# Fitting a nanobody to a helix of a phage tail protein

A histidine stands on a helix in this binding site, a polar ring among glycines and hydrophobic side chains, with strands close by. The target is a TP901-1 family phage major tail protein from Alphaproteobacteria, or possibly one domain of it.

Target sequence: MAAQQGKELLLKIHDGTDYQLIGGFTSNNFTINGETVDVTTKDSAGFKEYLDGAGVRFISTTGEGVFMNDAAFGVAHGYVLAGTHPDCQLIVPGFGTYTGRFAIKSLQMTGTQEGAVTYSFDLESAGVITFA

Starting nanobody: QVQLVESGGGLVQAGGSLRLSCTASGYTSGLFLMAWYRQAPGKERELVAAITSDGVPIYADSVKGRFTISRDNTKNTVSLQMDSLKPEDTAVYYCNAERIDKEQAKIISFWGQGTQVTVSS

Here is the predicted structure of the unmutated complex.
């Protein structure tokens, strides 16, 4: 079976006008109502059940940027500084999109020997989540 | 290394408007975020608005819909248009700019001297 290229979760954050894709965000799982879903699995019956069942009350994920995009980091950092919960879309390619307000719970930077800077952050839903 | 100079503060009646401006000079490349903070007497400094180098604005809930942040990367200027001002907006407003030190993987913050905004009832 061919690898599922681009099957990582995508994150968009609303900037007051439009949803902006957060480039460099990578994540391959999330937690729905306390159960972890691995999006790299093509035919998870549990994954499909959560997507079709609706009634998502809590969703969380941890994302990482391999090479930091200054603008994407700036958006995440700005919301941490503001202490506000942006409107976000968490996109599961090929399945659908979770939409709602999310809290950025942590934001951490690390450096590498080659001068690259990477970051990681935790997202948690902060209100009603809809799926389509 | 980066110097920030604010202007545009002053006294205004409630419901009025002011426009703050801040110009960065020195080593201004790599300023991934510019922002306005404010500090009222007896309170901690708080973010008012921030804007990324790509022009994405972020607002504190208390000012959303009333304030507009903008940034001109060619002039290294960040501005804050403050409309529908309330007495609660009275504070010293500080310009902030941030750069990443890629060797140390940390954020370096630069601050202006502050400009007073007073909103009378």
């Amino acid at each position: 079976m061919a690898a599922q290229q681009g099957k990582e979760l995508l994150l968009k954050i609303h900037d007051g006008t439009d949803y902006q894709l957060i480039g460099g965000f990578t994540s391959n799982n999330f937690t729905i109502n306390g159960e972890t879903v691995d999006v790299t699995t093509k035919d998870s019956a549990g994954f499909k059940e959560y997507l079709d069942g609706a009634g998502v009350r809590f969703i969380s994920t941890t994302g990482e940027g391999v090479f930091m995009n200054d603008a994407a980091f700036g958006v995440a950092h700005g919301y941490v500084l503001a202490g506000t919960h942006p409107d976000c879309q968490l996109i599961v390619p090929g399945f659908g999109t979770y939409t709602g307000r999310f809290a950025i719970k942590s934001l951490q930077m690390t450096g590498t020997q080659e001068g690259a800077v990477t970051y990681s952050f935790d997202l948690e839903s902060a209100g009603v989540i809809t799926f389509a | 290394q980066v110097q920030l100079v604010e202007s545009g503060g002053g006294l205004v009646q409630a419901g009025g408007s002011l426009r703050l401006s801040c110009t960065a000079s020195g080593y201004t490349s790599g300023l991934f975020l510019m922002a306005w903070y404010r500090q009222a007497p007896g309170k901690e400094r708080e973010l008012v608005a921030a804007i990324t180098s790509d022009g994405v604005p972020i607002y504190a809930d208390s000012v959303k819909g009333r304030f507009t942040i903008s940034r001109d990367n060619t002039k290294n200027t960040v501005s804050l248009q403050m409309d529908s001002l309330k007495p609660e907006d009275t504070a010293v407003y500080y310009c902030n700019a941030e750069r990443i030190d890629k060797e140390q993987a940390k954020i370096i913050s630069f601050w202006g001297q502050g400009t007073q905004v007073t909103v009378s009832s």

Every structure and binding change here comes from prediction, with nothing measured. Numbering is sequential along each chain and follows no antibody scheme. Each step makes swaps in the incumbent, the best nanobody so far; swapped residues are always the binder's, and the residues they touch are the target's.

## Around the target's His77

What happens with phenylalanine 32 to lysine, proline 57 to asparagine and glutamate 98 to aspartate? Phe32, in the CDR1 loop, rests on the target's Asp70, Phe73, Gly74 and His77. Pro57, in CDR2, grazes Asp15, and Glu98, in CDR3, hydrogen-bonds to His77. Predicted affinity decreases sharply, and no reliable complex emerges. Lysine may cover the helix poorly, and the shorter aspartate may not reach the histidine.

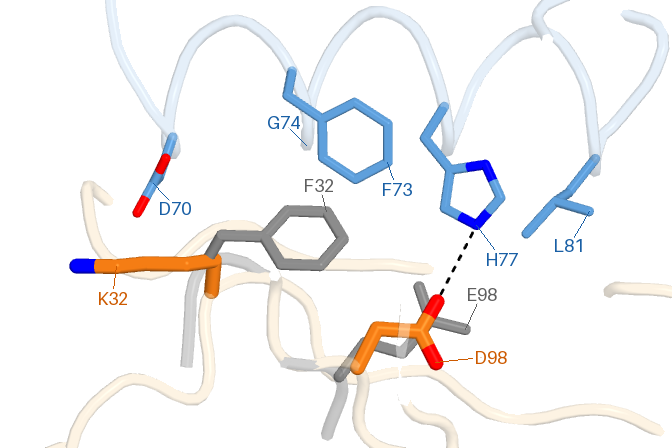
Phenylalanine 32 to lysine and glutamate 98 to aspartate near the target's Phe73 and His77, with old side chains gray, new ones orange and target residues blue. Only one of the repeated predictions is pictured each time, with dashes for its possible hydrogen bonds; the text follows the consensus of the predictions, so the two can differ.

How about glutamate 98 to histidine with isoleucine 107 to phenylalanine? Glu98 bonds to His77, while CDR3's Ile107 lies against Phe73, His77 and Met109. The variant scores far below the incumbent, and its placement is uncertain. Losing the carboxylate or crowding the target with a ring could each be responsible.

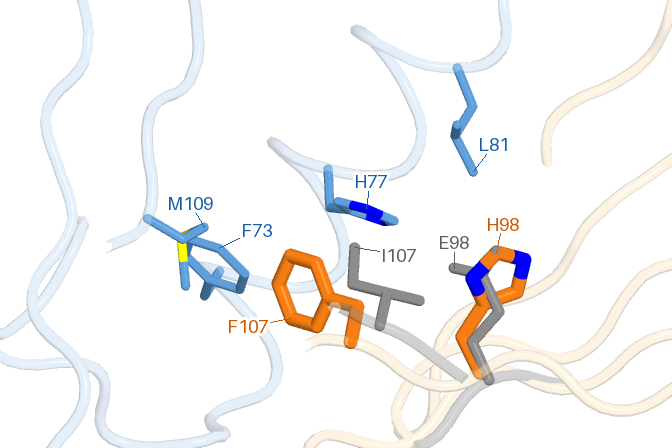
Glutamate 98 to histidine and isoleucine 107 to phenylalanine near the target's Phe73, His77 and Met109.

What comes of leucine 33 to tryptophan, valine 56 to methionine and glutamate 98 to phenylalanine? CDR1's Leu33 touches Gly74, CDR2's Val56 touches Asp15 and Val75, and Glu98 bonds to His77. The combination is expected to hurt badly and yields no trustworthy pose. Phenylalanine cannot keep the hydrogen bond, and the added bulk may not fit.

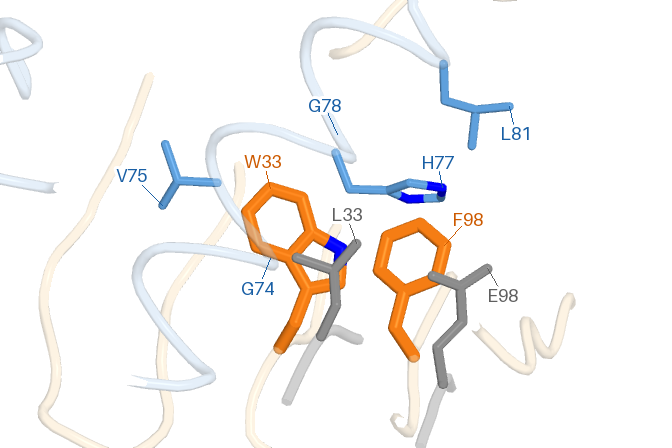
Leucine 33 to tryptophan and glutamate 98 to phenylalanine near the target's Gly74, His77 and Gly78.

And glutamate 98 to serine with isoleucine 107 to phenylalanine? The same His77 bond and packing against Phe73, His77 and Met109 are involved. Predicted affinity is far lower, without a dependable pose. Serine is probably too short to reach His77. Every replacement of Glu98 has fared badly, which suggests it matters, though none is tested alone.

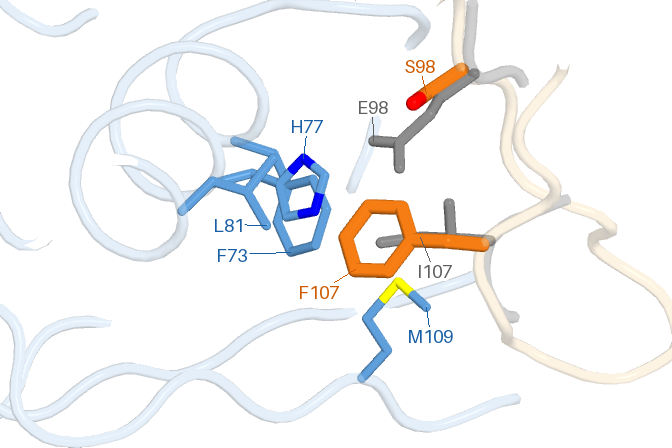
Glutamate 98 to serine and isoleucine 107 to phenylalanine near the target's Phe73, His77 and Met109.

## Along the helix face

What do phenylalanine 32 to aspartate and proline 57 to tyrosine do? Phe32 covers Asp70, Phe73, Gly74 and His77, whereas Pro57 only brushes Asp15. The pair underperforms heavily in silico, leaving the binding geometry unresolved. Aspartate gives up the aromatic surface and may repel the target's Asp70.

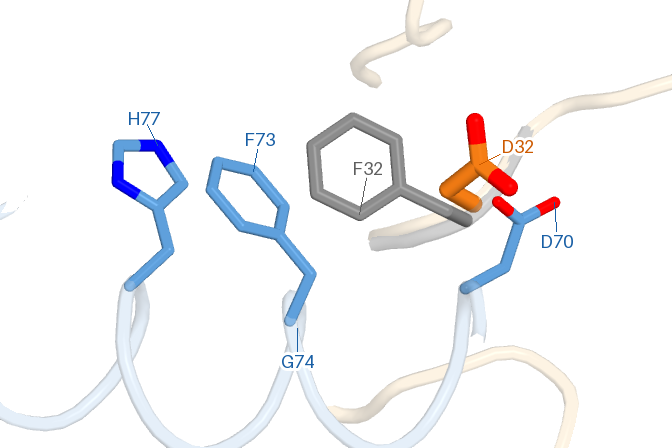
Phenylalanine 32 to aspartate, laid onto the incumbent's pose near the target's Asp70, Phe73 and Gly74.

What about leucine 33 to threonine with threonine 52 to tyrosine? Leu33 meets Gly74, and CDR2's Thr52 meets Gly74 and Val75. Predicted affinity decreases steeply, and the nanobody cannot be placed with confidence. Glycine lets a partner come close to the helix backbone, so a tyrosine at 52 may lack room.

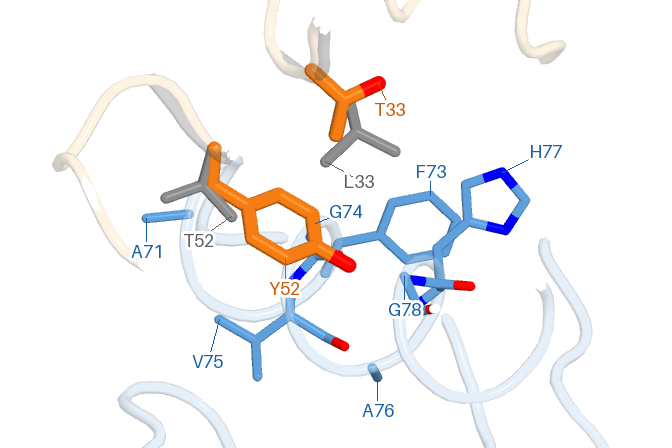
Leucine 33 to threonine and threonine 52 to tyrosine, overlaid on the incumbent's pose near the target's Gly74 and Val75.

How do isoleucine 58 to valine and isoleucine 107 to leucine fare? CDR2's Ile58 sits on Gly78 and Tyr79, and Ile107 on Phe73, His77 and Met109. This variant scores above the incumbent and replaces it. Both new residues keep those partners. The binder's Thr52 gains Ala71, its Ala105 moves from Thr110 to Gly111, and its Phe32 loses His77. A small reseating may be favorable, but the contacts offer no clear explanation.

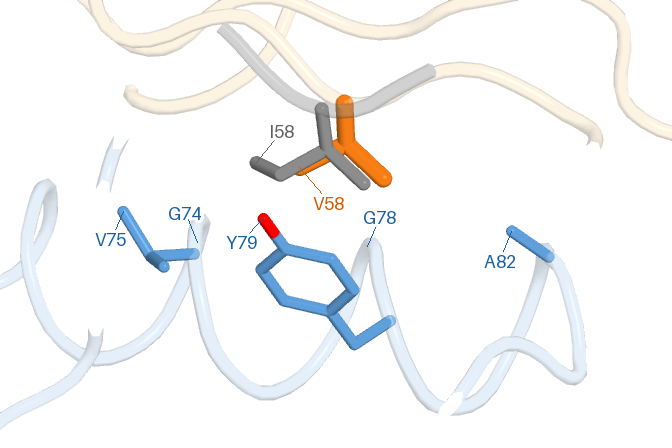
Isoleucine 58 to valine near the target's Gly78 and Tyr79.

What follows from leucine 33 to alanine, serine 53 to aspartate and tyrosine 59 to alanine? Leu33 touches Gly74. In CDR2, Ser53 skims Ala71, and Tyr59 skims Ala82 and Thr84. Predicted affinity is much lower, with no credible pose. The alanines remove packing surface and the aspartate adds charge near an acidic region, any of which could contribute.

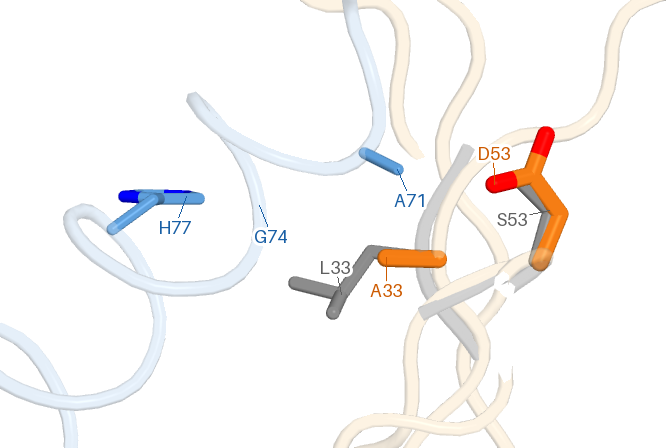
Leucine 33 to alanine and serine 53 to aspartate, laid onto the incumbent's pose near the target's Ala71 and Gly74.

## Between the helix and the strands

Where do phenylalanine 32 to proline, tyrosine 59 to tryptophan and isoleucine 100 to aspartate lead? Phe32 lies on Asp70, Phe73 and Gly74, Tyr59 grazes Ala82 and Thr84, and CDR3's Ile100 contacts Phe73 and Met109. The swaps are expected to hurt greatly, and the modelled complex is unreliable. Proline may distort CDR1, while aspartate would bring charge to a hydrophobic patch.

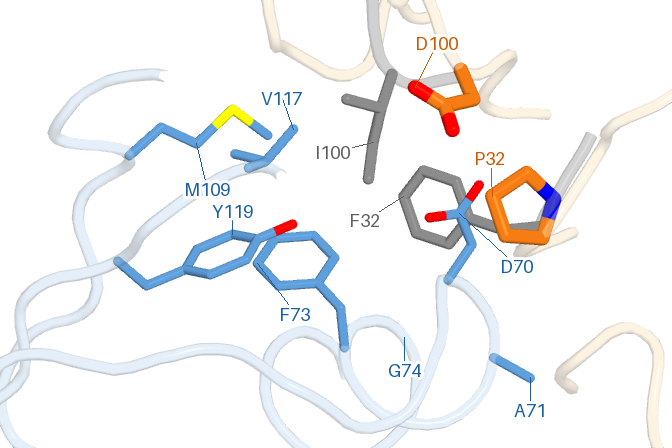
Phenylalanine 32 to proline and isoleucine 100 to aspartate, overlaid on the incumbent's pose near the target's Asp70, Phe73 and Met109.

What is the effect of aspartate 54 to glycine with alanine 105 to proline? CDR2's Asp54 rests on Ala71, and CDR3's Ala105 on Met109 and Gly111. Predicted affinity increases, making this the incumbent. Gly54 hardly reaches Ala71, while Pro105 keeps both partners and adds Val117. The binder's Phe32 regains His77, Val56 packs against Asp15 and Ile100 reaches Asp70, though Leu33 loosens from Gly74. Proline may stiffen the loop against the strands, and removing an acid may ease repulsion; their shares cannot be separated.

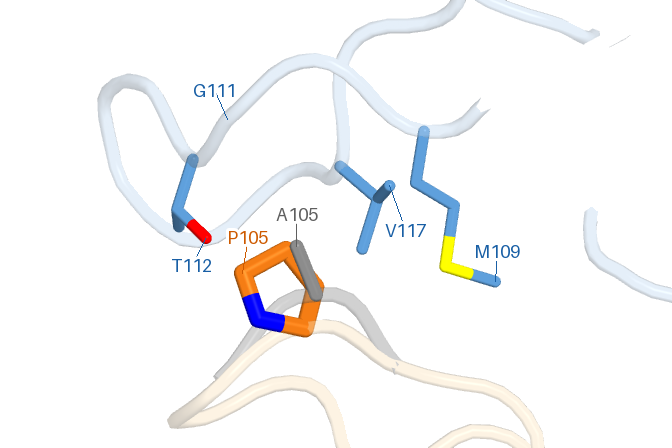
Alanine 105 to proline near the target's Met109, Gly111 and Val117.

How does leucine 33 to isoleucine with proline 105 to aspartate compare? Leu33 now lightly touches Gly74, His77 and Leu81, and Pro105 lies on Met109, Gly111 and Val117. The variant scores below the incumbent. Ile33 packs against His77, but Asp105 retains only Gly111. Losing contact with the hydrophobic Met109 and Val117 is a plausible cause.

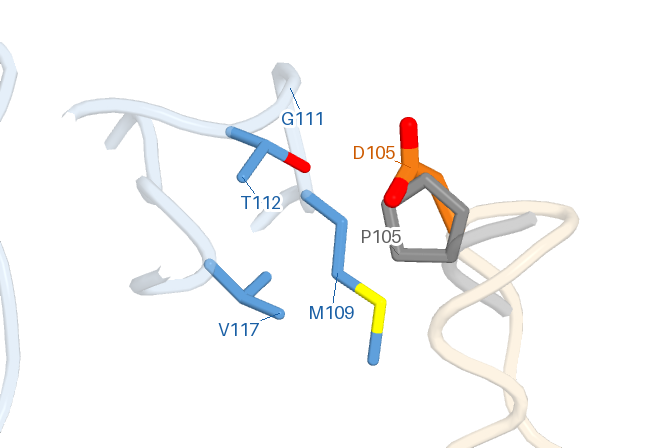
Proline 105 to aspartate near the target's Met109, Gly111 and Val117.

What about isoleucine 100 to phenylalanine with leucine 107 to alanine? Both old residues touch Phe73 and Met109, with Ile100 also meeting Asp70 and Leu107 meeting His77. Predicted affinity decreases drastically, and no pose is convincing. The ring may crowd one side of the patch while alanine leaves a gap on the other.

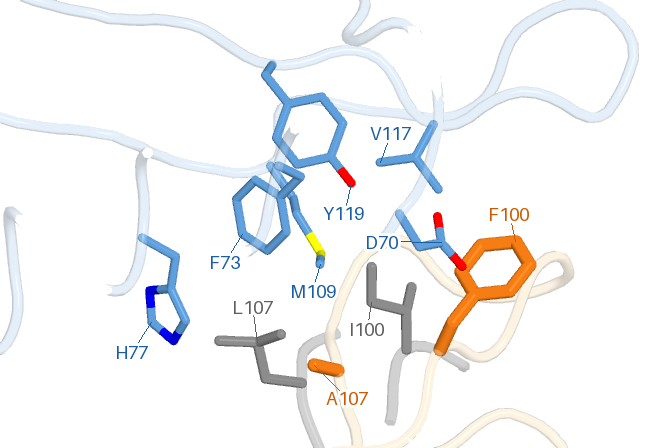
Isoleucine 100 to phenylalanine and leucine 107 to alanine, laid onto the incumbent's pose near the target's Phe73 and Met109.

## Over the helix glycines and their neighbors

What results from leucine 33 to glycine and valine 56 to phenylalanine? Leu33 brushes Gly74, His77 and Leu81, and Val56 sits against Asp15 and Val75. The pair underperforms severely in silico, with an uncertain pose. Glycine leaves no side chain to cover the helix, and a ring at 56 may be too bulky.

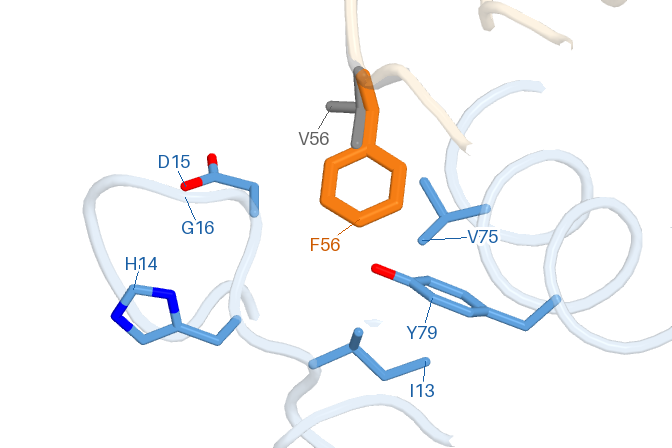
Valine 56 to phenylalanine, overlaid on the incumbent's pose near the target's Asp15, Val75 and Tyr79.

And phenylalanine 32 to asparagine with leucine 33 to valine? Phe32 covers Asp70, Phe73, Gly74 and His77, beside Leu33's light contacts with the helix. Predicted affinity is far lower, and the complex cannot be modelled reliably. Both side chains shrink, probably leaving the helix poorly covered.

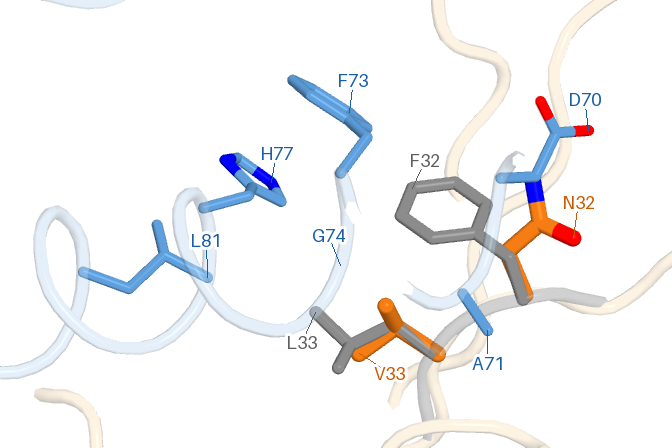
Phenylalanine 32 to asparagine and leucine 33 to valine, laid onto the incumbent's pose near the target's Phe73, Gly74 and His77.

How do valine 58 to aspartate, tyrosine 59 to threonine and lysine 102 to asparagine turn out? Val58 rests on Gly78 and Tyr79, and Tyr59 grazes Ala82 and Thr84. CDR3's Lys102 forms a salt bridge with Asp70 and lies along Val117. The trio scores far below the incumbent, with no firm placement. Asparagine cannot preserve the salt bridge, and aspartate likely suits the nonpolar contact at 58 poorly.

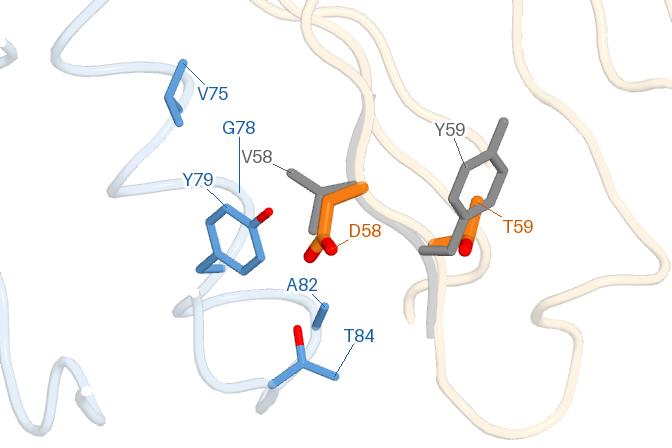
Valine 58 to aspartate and tyrosine 59 to threonine, overlaid on the incumbent's pose near the target's Gly78, Tyr79 and Ala82.

What do leucine 33 to tyrosine and isoleucine 100 to leucine bring? Leu33 skims Gly74, His77 and Leu81, while Ile100 contacts Asp70, Phe73 and Met109. They are expected to hurt a great deal, and the pose is doubtful. Tyrosine's hydroxyl may be hard to accommodate, or position 100 may need isoleucine's particular branching.

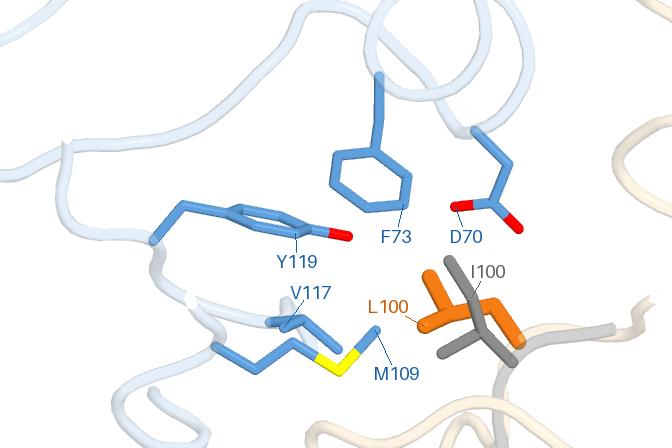
Isoleucine 100 to leucine, laid onto the incumbent's pose near the target's Asp70, Phe73 and Met109.

What happens with leucine 33 to phenylalanine, valine 56 to isoleucine and valine 58 to isoleucine? Leu33 only brushes Gly74, His77 and Leu81; Val56 meets Asp15 and Val75, and Val58 meets Gly78 and Tyr79. The variant outperforms the incumbent in silico and takes its place. Phe33 packs against Gly74, His77, Gly78 and Leu81, the isoleucines keep their predecessors' partners, and the binder's Phe32 loses His77. A flat ring probably fills the space the glycines leave without tryptophan's bulk or tyrosine's hydroxyl, although no variant isolates that swap.

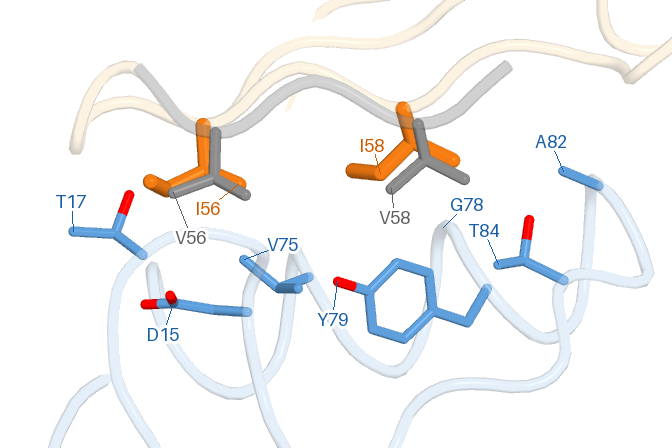
Valine 56 to isoleucine and valine 58 to isoleucine near the target's Asp15, Val75, Gly78 and Tyr79.

## The assembled interface

That variant is the best overall, with a confidently modelled interface and a predicted affinity far higher than the starting nanobody's. It carries forward Phe33, Gly54, Ile56, Pro105 and Leu107, while position 58 has returned to isoleucine.

Final nanobody: QVQLVESGGGLVQAGGSLRLSCTASGYTSGLFFMAWYRQAPGKERELVAAITSGGIPIYADSVKGRFTISRDNTKNTVSLQMDSLKPEDTAVYYCNAERIDKEQPKLISFWGQGTQVTVSS

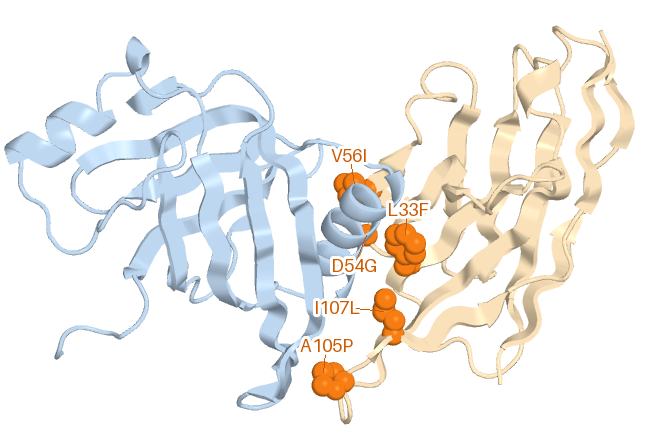
The whole final complex, with the target pale blue, the binder pale orange and side chains that differ from the start as orange spheres.

What does this target want from a binder? Along the helix, the predictions favor close, mostly hydrophobic coverage: phenylalanines at binder positions 32 and 33 over the target's Phe73, Gly74 and Gly78, a compact Thr52, and branched aliphatic residues at 56 and 58 against Val75 and Tyr79. The binder's framework residue Leu47 covers Leu81 and Ala82.

In CDR3, they favor Ile100 and Leu107 at the target's Met109, with Pro105 against Gly111 and Val117. The binder's Glu98 hydrogen-bonds to His77, and its Lys102 pairs with Asp70 and makes a backbone hydrogen bond to Thr112.

The predictions disfavor replacing Phe32 or Glu98, shrinking position 33, putting aspartate on hydrophobic contacts, and adding rings at 52, 56, 100 or 107. Because swaps always come in groups, each preference is an inference, and whether any of these designs really binds is unknown.